Designing a minibinder against small nuclear ribonucleoprotein E

A lone tryptophan, the only one in the target, lay on a strand of the binding site in small nuclear ribonucleoprotein E from Endopterygota. A 69-residue minibinder covered this site and was varied in rounds, each made on the running best. Every structure and every verdict on binding here came from computation, with no experimental measurement behind it.

Target sequence: MSYKGPQKVQKVMVQPINLIFRYLQNRSRVQVWLFENINLRIEGHIVGFDEYMNLVLDDAEEYNLKTKARKPLGRIMLKGDNITLIQNTNPGAN

Starting binder: DELRVYYYEVDGILTVKLSKEVKAPIGDYPEIVQPILKEILENPDVDYIIPGPKSMREAIIEFLERLAQ

The two are predicted to dock like this:
């Protein structure tokens, strides 16, 4: 991998689906932003996904950005078309 | 330290990562995109996976290319 210095744009070589598969293998905890409700985020461990980006989370929690309240949800499925963004809440963990 | 901007889009899914925290204006971008840009700018070394609409992904890519210039 070649770094081109400051303000250079580099393509990430890792395909997005491979990142999700890595998260599934490592049981990484992720935060998911929802398109239809910008005040709620869902956190949980990825335990399944498909080609439509439908996502199954385990030990899921609903996080309300306005109230800061957390609500346990157990195991849920998120529809791919409602997912805006996925991030690993523990970067660097495998 | 040098800023490195990593992004890649394939099959309608965008990944993004910055190597360091950076400040940049985001106000000229769509309101729905602005919170995403703020999150990316404020949290270096985080891989973001963005499967959202094409117009949203295109706006984010444009921002990242401007940031890298």
């Amino acid at each position: 991998m070649s770094y081109k210095g400051p303000q250079k744009v580099q393509k990430v070589m890792v395909q997005p689906i491979n990142l999700i598969f890595r998260y599934l293998q490592n049981r990484s905890r992720v935060q998911v932003w929802l398109f239809e409700n910008i005040n709620l985020r869902i956190e949980g461990h990825i335990v399944g996904f498909d080609e439509y980006m439908n996502l199954v989370l385990d030990d899921a929690e609903e996080y309300n950005l306005k109230t800061k309240a957390r609500k346990p949800l157990g195991r849920i499925m998120l529809k791919g078309d409602n997912i805006t963004l996925i991030q690993n809440t523990n970067p660097g963990a495998n | 330290d040098e800023l490195r901007v990593y992004y890649y889009e394939v099959d309608g899914i965008l990944t993004v990562k910055l190597s360091k925290e950076v400040k940049a204006p985001i106000g000229d971008y769509p309101e729905i995109v602005q919170p995403i840009l703020k999150e990316i700018l404020e949290n270096p070394d985080v891989d973001y996976i963005i499967p959202g609409p094409k117009s949203m992904r295109e706006a984010i890519i444009e921002f990242l290319e401007r940031l890298a210039q």

In the starting model, the binder's first strand paired with the target's K8 to V12, and its third strand made a backbone hydrogen bond to the target's I86. Its first helix leaned against that tryptophan, W33.

Round 1 tested M56W in the binder's second helix, where the methionine had touched the target's F35 and T84. The predicted effect was strongly negative. The variant could not be placed on the target with confidence, so it was only an inference that a rigid indole overfilled a space suited to a flexible chain.

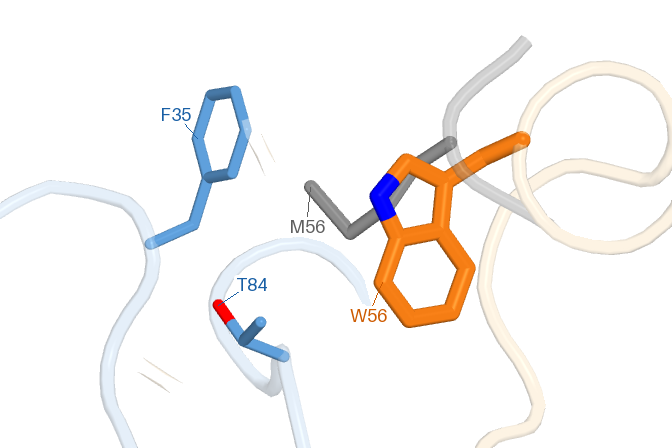
M56W laid onto the earlier pose near target F35 and T84, with the old side chain gray, the new one orange and target residues blue. Each close-up shows one of several predicted models, with close polar atoms joined by dashes; the text goes by what most predictions agree on, which may be fewer bonds.

Round 2 combined I32T/Y48R/I49V. The loop residue I32 had touched target F35. In the third strand, Y48 had lain against target L85 and Q87, and I49 against target L19, I20 and Y23. The set was expected to reduce affinity greatly. No reliable pose emerged, and although each substitution removed hydrophobic surface, none could be singled out.

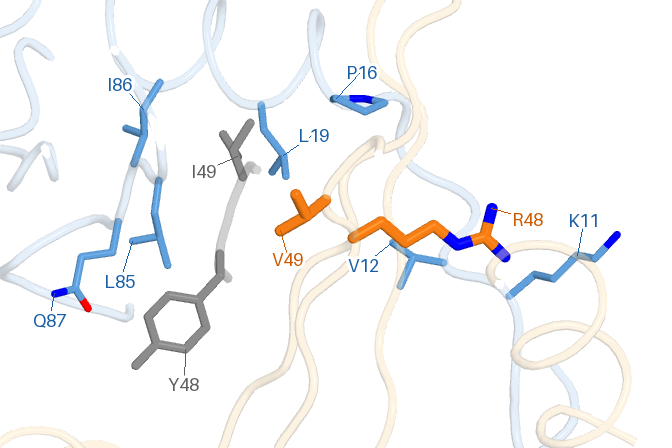
I49V and Y48R laid onto the earlier pose, with target L19, L85, I86 and Q87.

Round 3 made I49Y alone, replacing the isoleucine that met the target's helix while its backbone bonded to target I86. Predicted affinity fell sharply. The tyrosine kept that bond and touched target I20, L24 and I86, but left L19 and Y23, and the binder's first strand lost contacts too. The ring was probably too bulky to sit as isoleucine had.

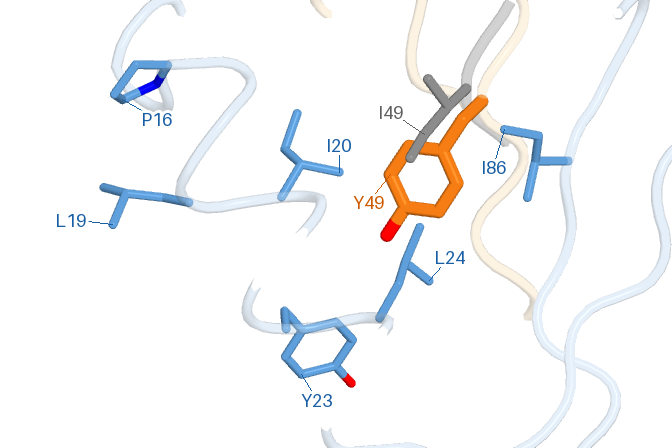
I49Y among target L19, I20, Y23, L24 and I86.

Round 4 introduced P51L in the third strand, where proline had rested on target M53 and I83. The predicted effect was positive, and this design became the running best. Leucine kept both contacts and added a backbone hydrogen bond to target T84, although binder Y7 lost two backbone bonds. Proline has no amide hydrogen to donate, so replacing it plausibly extended the pairing between the strands.

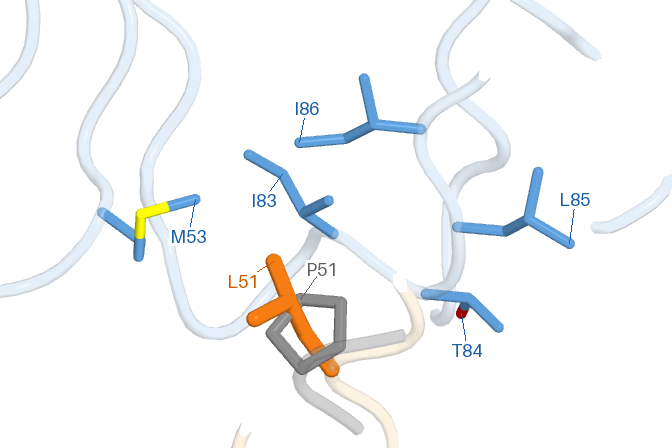
P51L beside target M53, I83 and T84.

Round 5 tried G52H in the following loop, where glycine had only grazed target I83 and T84. This was expected to reduce affinity by a wide margin. The histidine reached target D81 and made a backbone hydrogen bond to T84, but the binder shifted. The turn may have needed glycine's small size or flexibility.

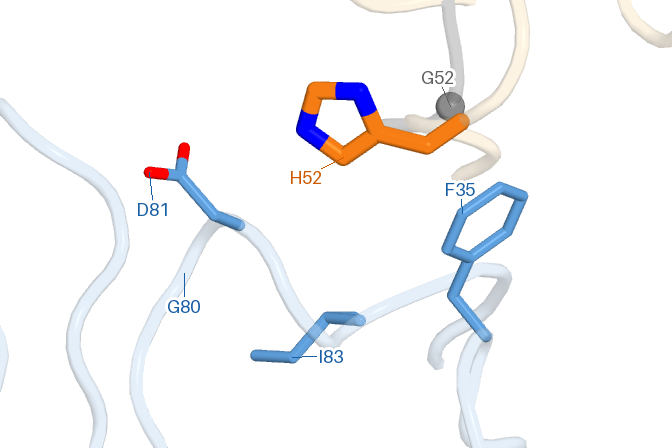
G52H near target F35, G80, D81 and I83.

Round 6 placed E39W in the first helix, where glutamate had touched target W33 and hydrogen-bonded to Q87. The predicted effect was large and negative. The new tryptophan retained both interactions, but binder I36 lost contact with target L85. The broad ring may have propped the helix away from its neighboring packing.

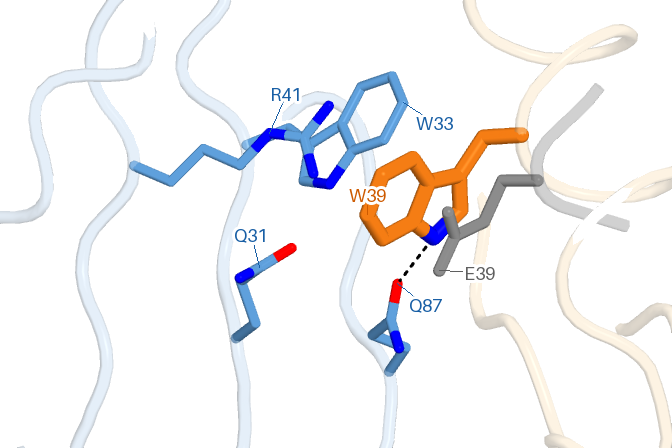
E39W with target Q31, W33, R41 and Q87.

Round 7 made A68L near the end of the second helix, where alanine had touched target K8 and V9. Predicted affinity was essentially unchanged, and the substitution was not kept. Leucine touched only K8 of that pair, suggesting that the extra carbons found little to bury.

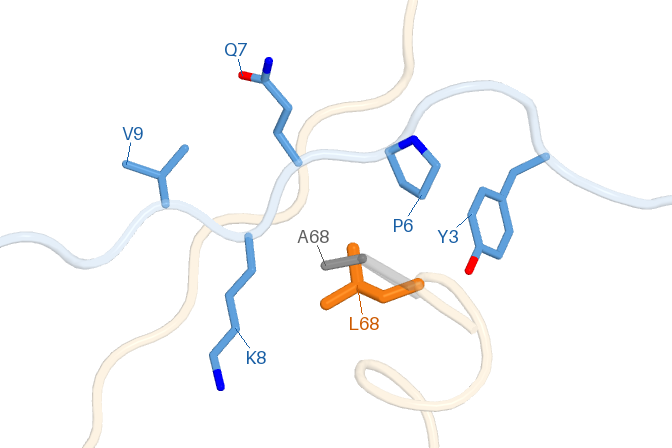
A68L beside target K8 and V9.

Round 8 combined I13E/V46Y/A68H. In the second strand, I13 had contacted target P16 and M53; the loop residue V46 had brushed target Q87 and N94; and A68 had met target K8 and V9. Together they were expected to reduce affinity severely. The tyrosine reached target Q87 and P91, and the histidine bonded to the backbone of target K8. The glutamate stayed against the same nonpolar pair, a likely cost for a charged group, though this was not tested alone.

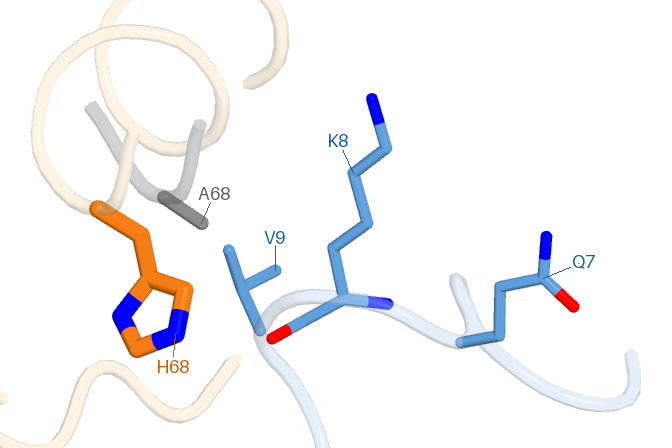
A68H with target Q7, K8 and V9.

Round 9 tested I13L/I49W/E65L. Binder I13 had touched target P16 and M53, binder I49 had touched target L19 and I20, and E65 in the second helix had no lasting contact. The predicted effect was strongly negative. The leucine at 13 lost target M53, while the tryptophan spread onto target Y23, I46 and I86 and the pose moved. Crowding at 49 would agree with round 3, although the other substitutions could have contributed.

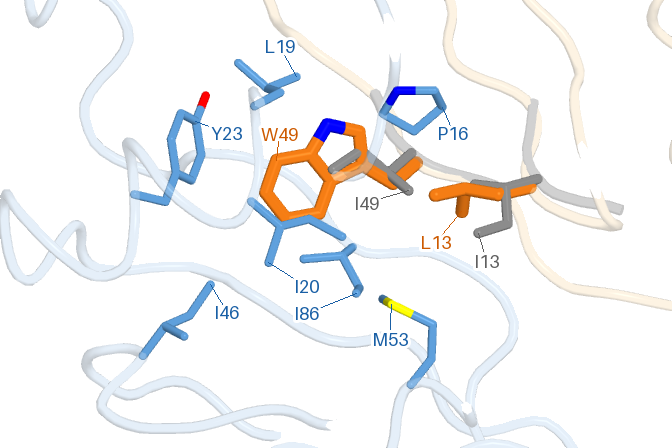
I49W and I13L among target P16, L19, I20, Y23 and M53.

Round 10 isolated I49V, trimming the side chain that lay on target L19 and I20. The predicted effect was neutral, and isoleucine stayed. Valine preserved both contacts and the backbone bond to target I86, so a smaller branched residue appeared to fit. This pointed toward the other two substitutions, or their combination with it, as the trouble in round 2.

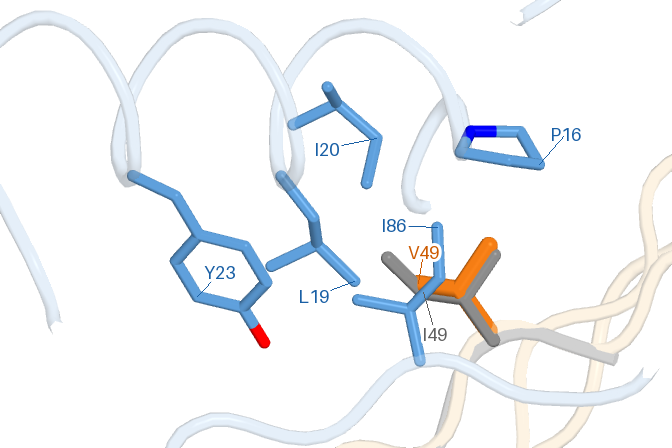
I49V facing target L19, I20 and I86.

Round 11 made V5Q in the first strand, where valine had shared a backbone hydrogen bond with target K8. It was expected to reduce affinity. Glutamine kept that bond, added one to target Q10 and touched V9, but binder Y8 and A68 lost target V14 and K8, respectively. These mixed changes did not clearly explain the result.

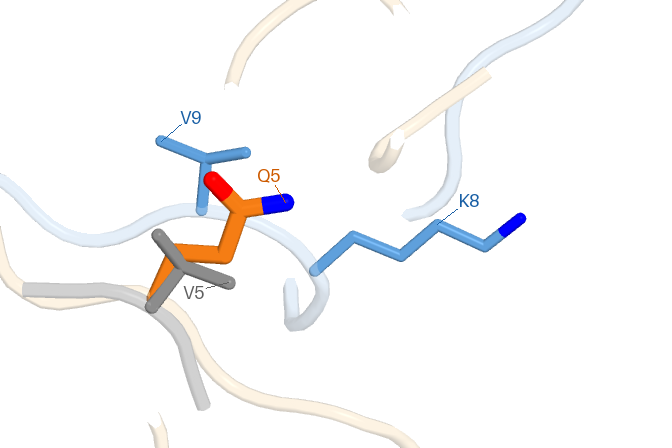
V5Q alongside target K8 and V9.

Round 12 brought together L3F/Y48R/L64V. The loop residue L3 had skimmed target Q7 and K8, Y48 had covered target L85 and Q87, and L64 in the second helix had no stable partner on the target. Expected affinity dropped steeply. Arginine kept the tyrosine's partners and hydrogen-bonded to target Q87, while the other two new residues made no steady contact. Both sets containing Y48R had now fared badly, which suggested, without proving, that the ring mattered.

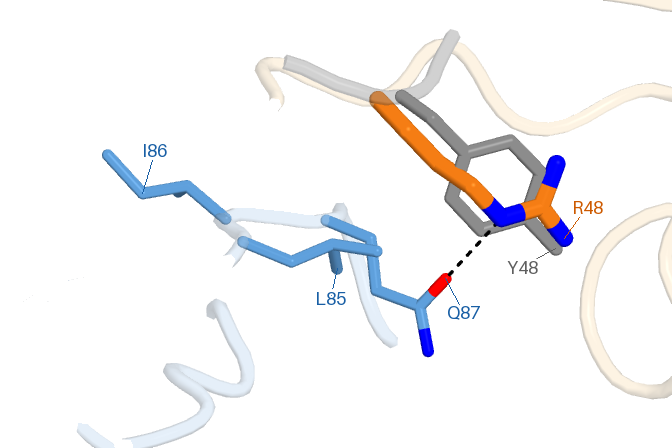
Y48R over target L85, I86 and Q87.

Round 13 tested R4E/Y7I/E39R. In the first strand, R4 had touched target Q10, and Y7 had only grazed target V9 to K11. Binder E39 had met target W33 and Q87. The trio was expected to enhance affinity and joined P51L in the running best. The new arginine lay on target W33 and hydrogen-bonded to both Q31 and Q87, despite the like charge of target R41 nearby. Positions 4 and 7 made little contact, but binder Y6 and T15 gained target M13, and binder E31 gained target I38. Arginine's reach and multiple donors offered one explanation, but the credit belonged to the set.

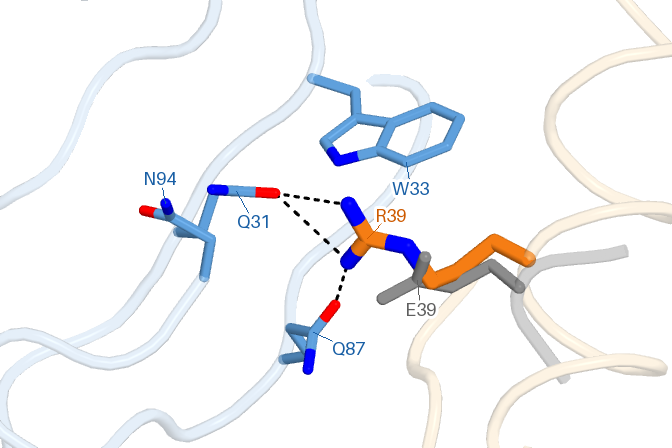
E39R with target Q31, W33 and Q87.

Round 14 made T15V in the second strand, where threonine had touched target M13. No appreciable change in affinity was predicted, so threonine remained. Valine met target P16 instead, and gains and losses elsewhere may have roughly cancelled.

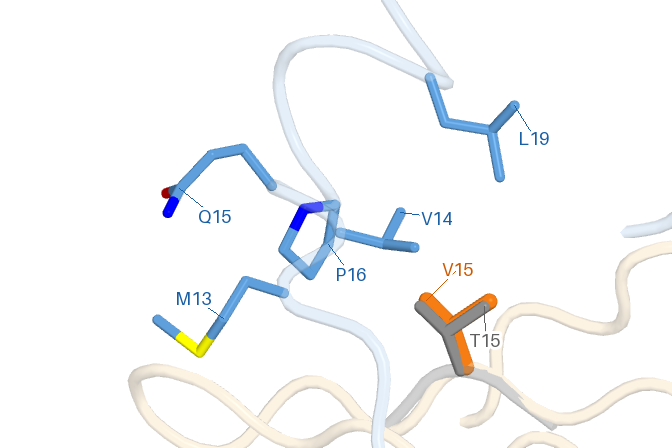
T15V near target M13, V14 and P16.

Round 15 changed three loop residues with E2K/V46H/D47S. The originals had touched target P6, Q87 and L19, respectively. The predicted effect was negative. Histidine hydrogen-bonded to target Q87, but lysine found no steady partner, serine made only glancing contacts, and the pose shifted. One new bond perhaps could not repay the lost packing.

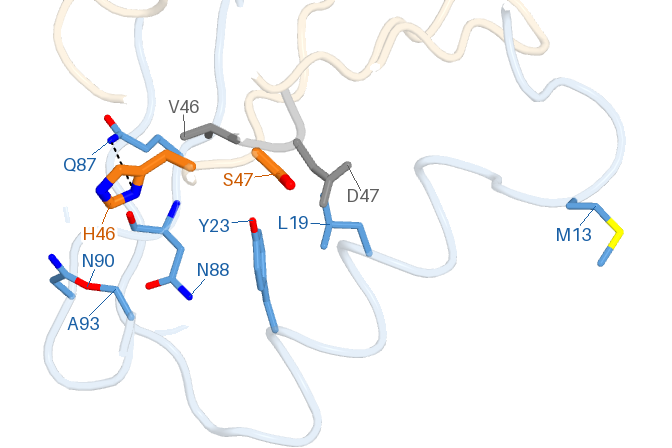
D47S and V46H near target L19, Y23, Q87 and N88.

Round 16 tried E4L/Y8T/R39S. Binder E4 had lacked a steady contact, Y8 in the first strand had lain across target M13, Q15 and P16, and R39 had engaged target Q31, W33 and Q87. Predicted affinity held about level, and the running best stood. Leucine touched target K8, threonine bonded to the backbone of target V12, and serine kept only target W33. Either the arginine's hydrogen bonds were dispensable or new contacts, including bonds from binder D47 to target Y23 and N88, made up for them.

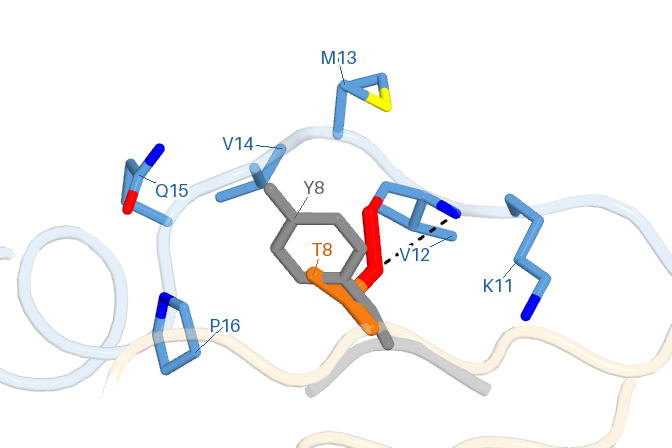
Y8T beside target V12, M13, Q15 and P16.

The overall best was the design from round 13, carrying R4E/Y7I/E39R/P51L. It was expected to enhance affinity greatly over the start, and its interface was modelled with confidence.

Final binder: DELEVYIYEVDGILTVKLSKEVKAPIGDYPEIVQPILKRILENPDVDYIILGPKSMREAIIEFLERLAQ

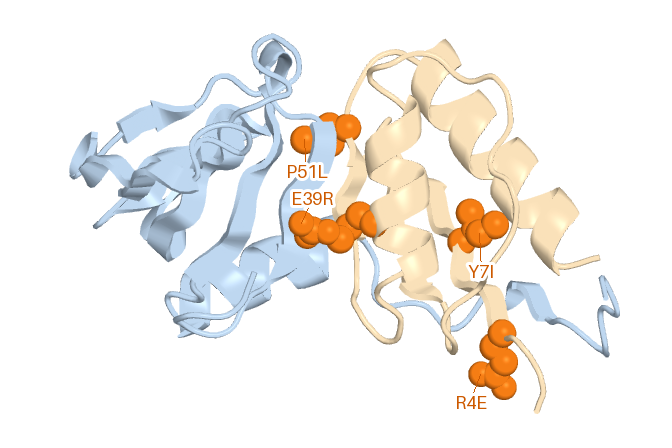
The whole final complex, with the target pale blue, the binder pale orange and the side chains that differ from the start as orange spheres.

The predictions favored a binder whose third strand paired with the target's T84 and I86. On that strand they preferred leucine to proline at 51, probably for its backbone donor, and a compact branched residue, isoleucine or valine, at 49 against target L19 and I20. Nearby they favored keeping glycine at 52 and methionine at 56. Evidence from combined substitutions, and therefore weaker, supported tyrosine at 48 over target L85 and Q87, isoleucine at 13 against target P16 and M53, and a polar side chain at 39 beside target W33. Positions 15 and 68 tolerated the aliphatic replacements tried, whereas position 5 did better with valine than glutamine. Above all, the predictions favored avoiding bulky rings at 39, 49, 52 and 56, even where those rings reached new parts of the target.